Client: The target is an ArsR/SmtB family transcription factor from Enterobacter: MDNAEKHLYSQMGSIARLLGNGHRMEILVHLAEKDLSVNILSALTGLSINNISKHLQTLRHGNFVLCQKKGRSNIYKLADDSIKSFLTSLRFFVESDNGAKDK

The starting minibinder is: SAETQRQIREVRRTVRILVAQVRAATRAAKQAVAESGLSERRKRRLRLLLNVIESYGIMVLNVIKRATINELRAADQ

A model of the two together, with the target as the first chain:
Amino acid sequence: MDNAEKHLYSQMGSIARLLGNGHRMEILVHLAEKDLSVNILSALTGLSINNISKHLQTLRHGNFVLCQKKGRSNIYKLADDSIKSFLTSLRFFVESDNGAKDK
Amino acid sequence: SAETQRQIREVRRTVRILVAQVRAATRAAKQAVAESGLSERRKRRLRLLLNVIESYGIMVLNVIKRATINELRAADQ
Repeated sequence: MDNAEKHLYSQMGSIARLLGNGHRMEILVHLAEKDLSVNILSALTGLSINNISKHLQTLRHGNFVLCQKKGRSNIYKLADDSIKSFLTSLRFFVESDNGAKDK
Repeated sequence: SAETQRQIREVRRTVRILVAQVRAATRAAKQAVAESGLSERRKRRLRLLLNVIESYGIMVLNVIKRATINELRAADQ
């Protein structure tokens, strides 16, 4: 049984693919600000509920988000603060380059 | 089980050590940038890049930690 090796390849692939998708980055940025439901993420991003649900499933499988049931709603949050720190650092880096372009 | 809990503690300890090493390496790199003859603009860009590298490394270590712990718990069922 090679389940452990299969799991390793799945985790490697999930990390690489996750960071290369703009919609998932947008979802992560919103979650860095507040824990949110699928419905609210759909409204914020303009993506369908089904599309958001698929992205969240990918993110949860990749260990980037957690799902917590609160009442009747599934609330998603970043798995830990290091994800927020990365997103913040990346934003500052990108924004410093854009600031240099603006006159 | 007790063995699984011991393995989980070991994973957490190992990742904590690796995170500390990433932070220390980043501090050393920032000091080298500060001591360089580069322009202040280039120093700022390198420091921002170092922040991205550090935070990316720490994030990846935490993802691996959670994946490993989840694997250990699944095997302990």

Consultant: Every structure and binding outcome here is computed, with nothing measured.

Client: What does glutamine in place of the binder's Leu48 do? The leucine grazes target Phe92, Phe93 and Ser96.

Consultant: Predicted binding hardly changes, so the start remains the incumbent, our best so far. Glutamine rests on Phe92, apparently an even trade.

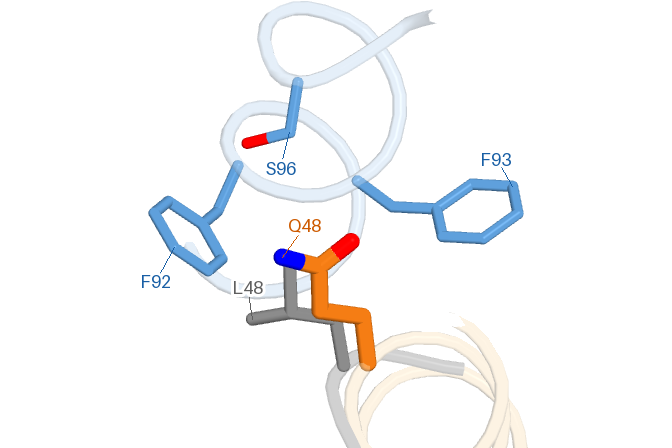
Glutamine (orange) in place of Leu48 (gray), with target Phe92, Phe93 and Ser96 (blue). These views use one predicted model apiece and draw its polar contacts as dashes; only those that persist from model to model count as bonds in the text.

Client: And methionine in place of Ala67, which brushes target Gln11 and Asn63?

Consultant: It ranks level, and alanine stays. Methionine reaches Gln11, but that polar neighbor probably offers little hydrophobic reward.

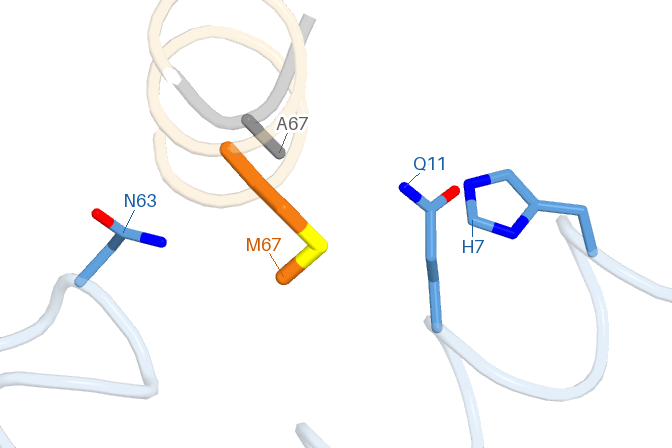
Methionine in place of Ala67, with target His7, Gln11 and Asn63.

Client: Next is phenylalanine in place of Tyr56, which lies against target Phe86.

Consultant: Predicted binding is stronger, making this the incumbent. The ring still meets Phe86, and shedding the hydroxyl may suit these nonpolar surroundings.

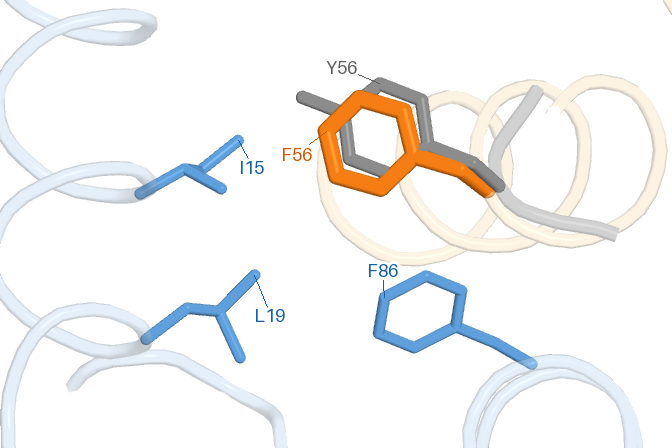
Phenylalanine in place of Tyr56, with target Ile15, Leu19 and Phe86.

Client: What about threonine in place of Ser55, alanine in place of Val60 and arginine in place of Lys65? Ser55 contacts target Ser85 and Phe86, Val60 contacts target Ile15, and Lys65 has no steady partner.

Consultant: The trio ranks higher and carries forward. Thr55 adds target Ser89, Arg65 skims target Asp80, and Ala60 withdraws from Ile15 as the binder's Phe56 meets it. Packing may be snugger, but no single mutation can take the credit.

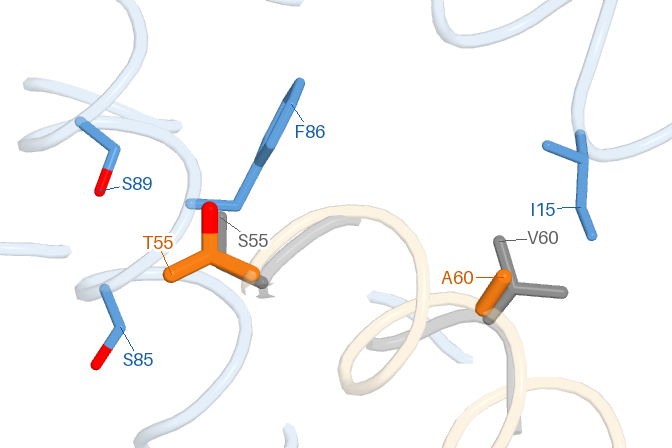
Threonine in place of Ser55 and alanine in place of Val60, with target Ile15, Ser85, Phe86 and Ser89.

Client: Now take glutamine in place of Arg41, histidine in place of Thr55 and leucine in place of Ala67. On the target, Arg41 hydrogen-bonds to Ala100's backbone, Thr55 meets Ser85, Phe86 and Ser89, and Ala67 grazes Gln11 and Asn63.

Consultant: Predicted affinity decreases sharply, so the incumbent stands. Gln41 loses the hydrogen bond, and Leu67 leans on Asn63 while the binder's Arg66 stops packing there. His55 keeps threonine's partners but may crowd them; the causes cannot be separated.

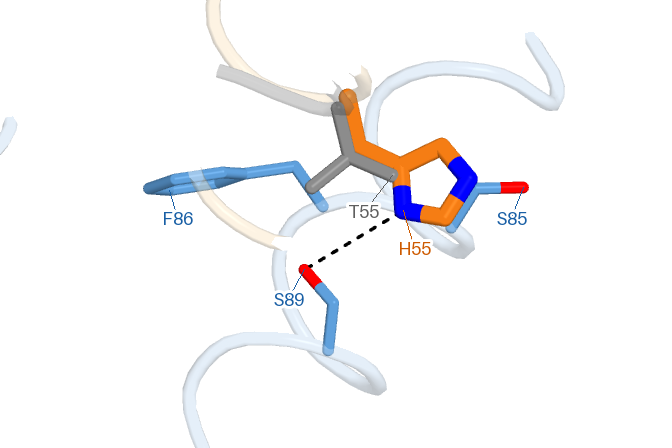
Histidine in place of Thr55, with target Ser85, Phe86 and Ser89.

Client: How does proline in place of Ala67 fare, beside target Gln11 and Asn63?

Consultant: It is a poorer predicted binder and is dropped. Proline presses on Asn63, and polar links to target Asp80 appear, but binder Arg66 loses Asn63 and binder Val63 loses target Ile15. Proline probably distorts the helix.

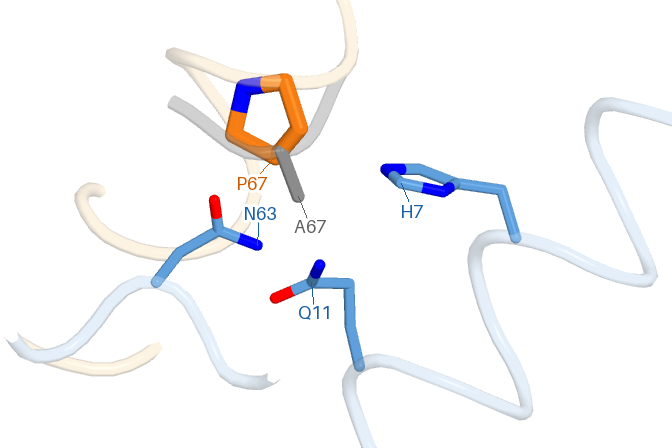
Proline in place of Ala67, with target His7, Gln11 and Asn63.

Client: And histidine in place of Arg41, which bonds to target Ala100's backbone?

Consultant: The ranking holds, as does the incumbent. Histidine merely grazes target Asp102, so that hydrogen bond looks dispensable.

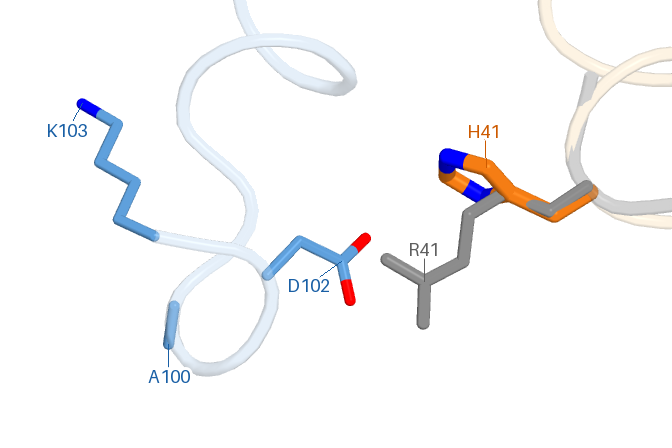
Histidine in place of Arg41, with target Ala100, Asp102 and Lys103.

Client: This step has tryptophan in place of Met59, leucine in place of Ile64 and threonine in place of Ala67. Met59 nestles among target Phe64, Ser82, Ile83 and Phe86, Ile64 meets target Gln11, and Ala67 brushes Gln11 and Asn63.

Consultant: Predicted binding is much weaker, and none is kept. Trp59 adds target Leu18 and Thr67 settles against target His7, Gln11 and Asn63, but Leu64 loses contact. Binder Val63 leaves target Ile15, and binder Asn70 loses its hydrogen bond to Asn63. The bulky tryptophan may wedge the helix away, though it is not tested alone.

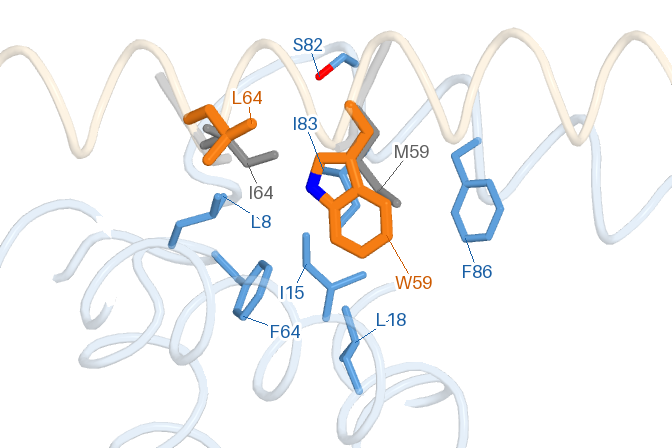
Tryptophan in place of Met59 and leucine in place of Ile64, with target residues including Ile15, Leu18, Phe64 and Phe86.

Client: Suppose we put tyrosine in place of Phe56, now touching target Ile15, Leu19 and Phe86?

Consultant: The reversal is expected to hurt, so phenylalanine stays. Tyrosine has the same partners, suggesting a cost to burying its hydroxyl among hydrophobic residues.

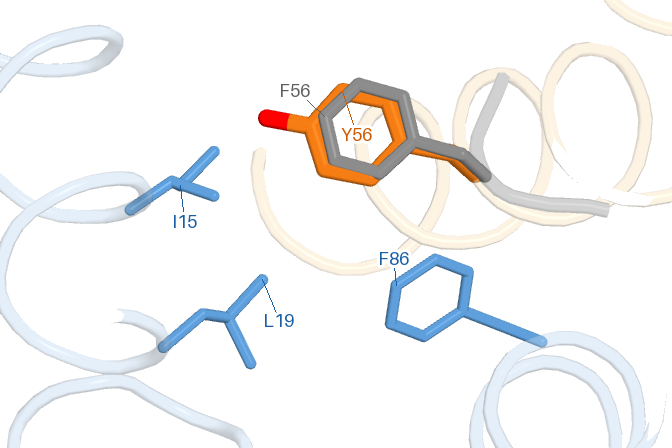
Tyrosine in place of Phe56, with target Ile15, Leu19 and Phe86.

Client: What of lysine in place of Gly57, which has no steady target contact?

Consultant: Predicted affinity increases, giving a new incumbent. Lysine has no steady partner either, so contacts don't explain it. Replacing flexible glycine may stabilize the helix.

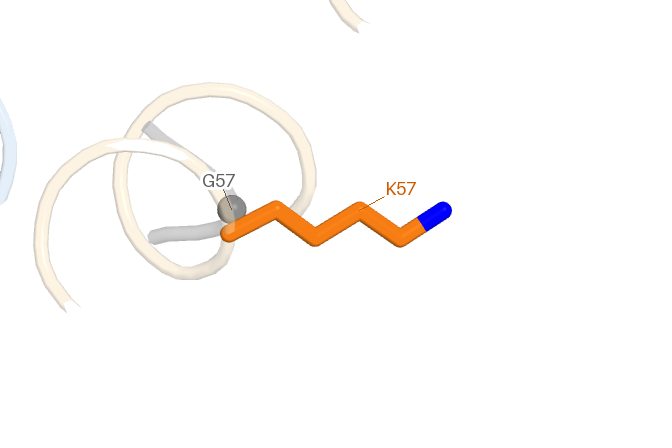
Lysine in place of Gly57, with no target residue near enough to draw.

Client: And histidine in place of Arg44, also without a steady partner?

Consultant: It ranks about the same and is set aside. Histidine likewise stays clear of the target, which probably explains the indifference.

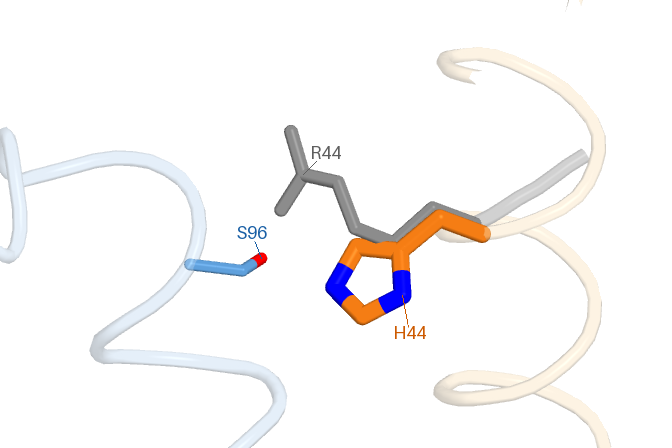
Histidine in place of Arg44, with target Ser96.

Client: How about tyrosine in place of Arg41, which now just brushes target Ala100?

Consultant: Predicted binding is similar, and arginine remains. Tyrosine finds no lasting contact, though binder Arg45 gains a hydrogen bond to target Ser96. Position 41 seems peripheral.

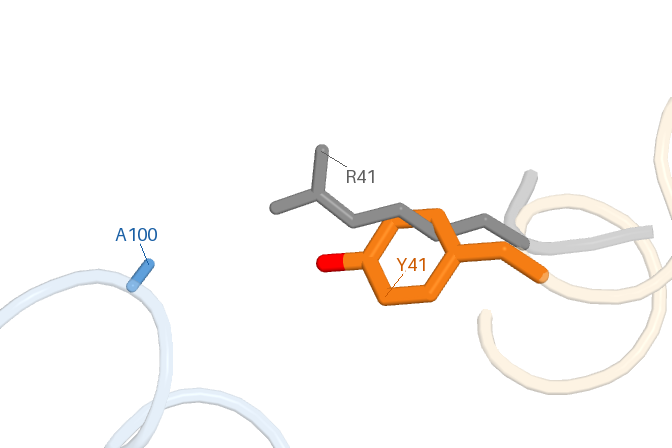
Tyrosine in place of Arg41, with target Ala100.

Client: Does valine in place of Ile58, which skims target Ser82, matter?

Consultant: It is expected neither to help nor to hurt, so isoleucine stays. Valine skims Ser82 too, and the missing carbon probably contributes little.

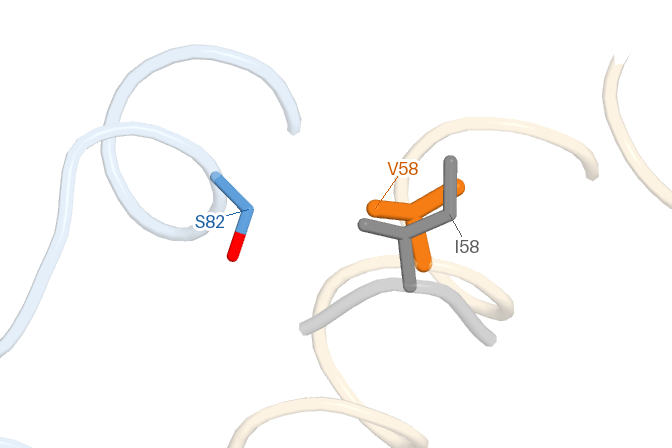
Valine in place of Ile58, with target Ser82.

Client: Consider threonine in place of Val52, tryptophan in place of Phe56 and histidine in place of Ile58. On the target, Val52 sits against Ser89, Leu90 and Phe93, Phe56 meets Ile15 and Phe86, and Ile58 grazes Ser82.

Consultant: This ranks far lower, leaving the incumbent intact. Thr52 keeps Leu90 and hydrogen-bonds to Ser89's backbone but loses Phe93. Trp56 adds target Leu19, and His58 rests on Ser82. Polarity at 52 or bulk at 56 could upset hydrophobic packing, despite new hydrogen bonds elsewhere.

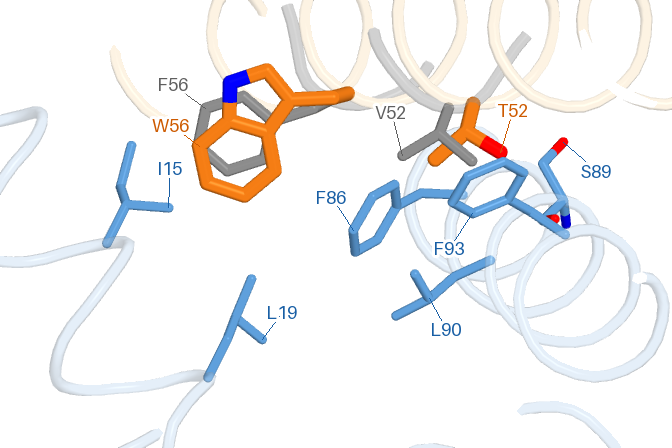
Threonine in place of Val52 and tryptophan in place of Phe56, with target residues including Ile15, Phe86, Leu90 and Phe93.

Client: What about isoleucine in place of Phe56, the ring touching target Ile15 and Phe86?

Consultant: Predicted binding is weaker, so the ring is retained. Isoleucine reaches only Phe86, while binder Thr55 swaps packing on target Ser89 for a hydrogen bond. Being nonpolar seems insufficient without phenylalanine's reach and shape.

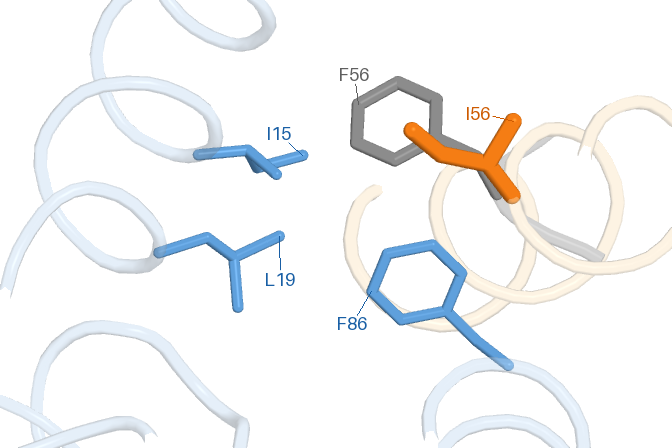
Isoleucine in place of Phe56, with target Ile15, Leu19 and Phe86.

Client: And glutamine in place of Arg44, which lacks steady target contact?

Consultant: The ranking barely moves, and the incumbent continues. Glutamine also has no partner, and a new hydrogen bond from binder Arg45 to target Ser96 brings no evident benefit.

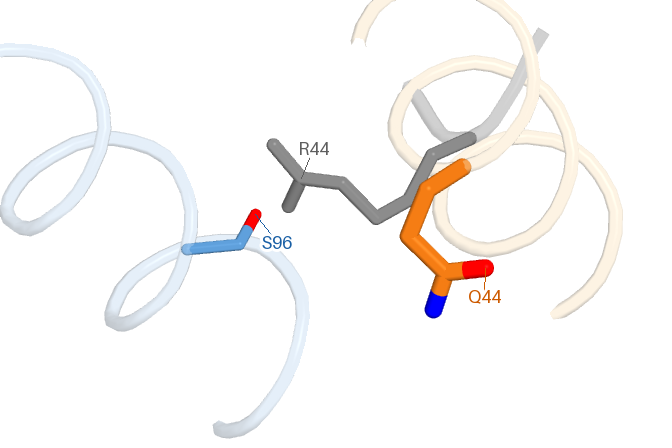
Glutamine in place of Arg44, with target Ser96.

Client: Take proline in place of Leu48, glutamine in place of Arg66 and valine in place of Ala67. Leu48 rests on target Phe93, and Ala67 brushes target Asn63. Arg66 contacts target Asn63 and Ala79, hydrogen-bonds to Asn63's backbone and forms a salt bridge with target Asp80.

Consultant: Together they make a poorer predicted binder and are discarded. Pro48 meets target Phe92 and Phe93, and Val67 grazes target Gln11 and Asn63, but Gln66 keeps only a faint touch on Asn63. Losing arginine's network or putting proline in the helix could each be responsible.

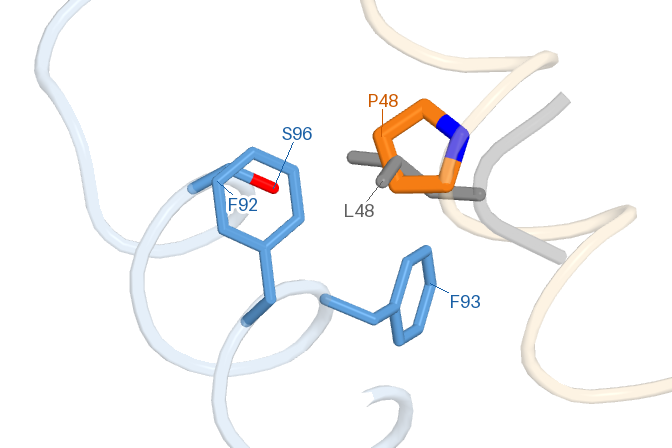
Proline in place of Leu48, with target Phe92, Phe93 and Ser96.

Client: What happens with glutamate in place of Leu49, which lies on target Phe93?

Consultant: Predicted affinity is about unchanged, and leucine stays. Glutamate still meets Phe93, though binder Leu48 loses it. Perhaps its carbons cover the ring while its charge faces water.

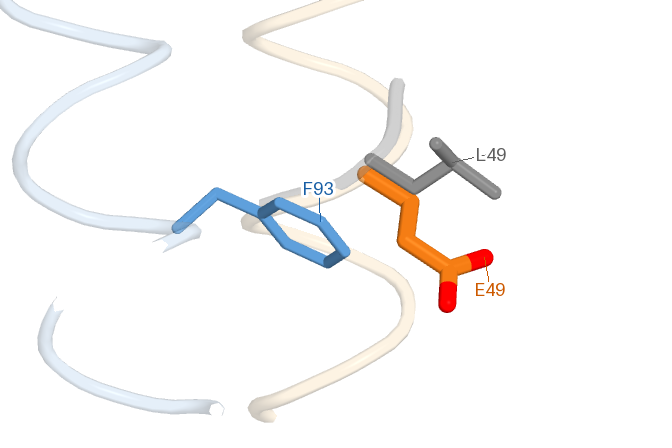
Glutamate in place of Leu49, with target Phe93.

Client: And tyrosine in place of Arg45, which contacts target Phe93 and forms a salt bridge with target Asp97?

Consultant: It ranks alongside the incumbent without replacing it. Tyrosine keeps Phe93, while the salt bridge and binder Leu48's contact with Phe93 disappear. That bridge appears optional.

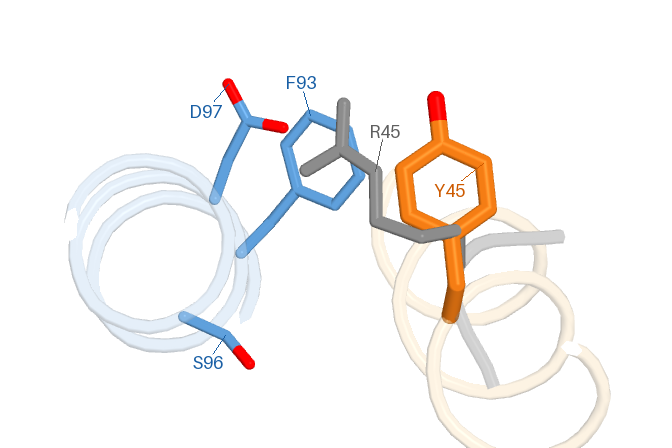
Tyrosine in place of Arg45, with target Phe93, Ser96 and Asp97.

Client: Which design is best overall?

Consultant: The one carrying Thr55, Phe56, Lys57, Ala60 and Arg65 is a far better predicted binder than the start, with a confidently modelled interface: SAETQRQIREVRRTVRILVAQVRAATRAAKQAVAESGLSERRKRRLRLLLNVIETFKIMALNVIRRATINELRAADQ

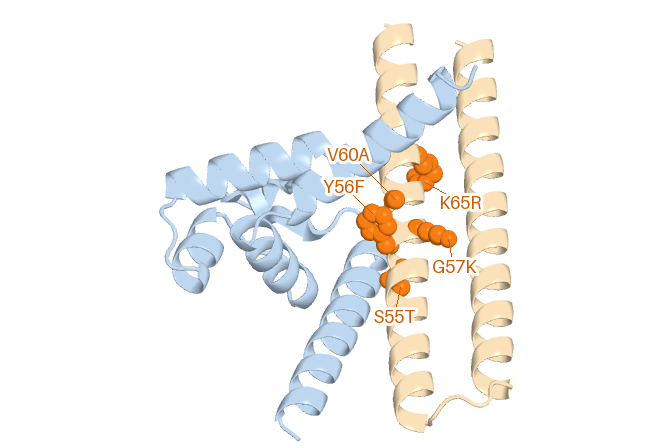
The final complex, with the target pale blue, the binder pale orange and side chains differing from the start as orange spheres.

Client: So what does this target want?

Consultant: The predictions favor a nonpolar stripe along the binder's second helix: Val52 against target Leu90 and Phe93, Phe56 against Ile15 and Phe86, Met59 among Leu19, Phe64, Ile83 and Phe86, and Val63 against Ile15 and Phe64. The evidence is clearest at 56, where phenylalanine outranks tyrosine and isoleucine.

Beside the stripe, compact Thr55 fits against target Ser85 and Ser89. Binder Asn62 hydrogen-bonds to target Ser82, Arg66 pairs with Asp80, and Arg66 and Asn70 both bond to Asn63, though none of these is tested alone. Lysine is favored over glycine at 57, while binder positions 41, 44, 45, 48, 49 and 58 tolerate the single mutations tried.

The predictions argue against proline at 67 and, less certainly because the mutations come in groups, against polarity at 52, bulkier side chains at 55, 56 or 59, and removing Arg66.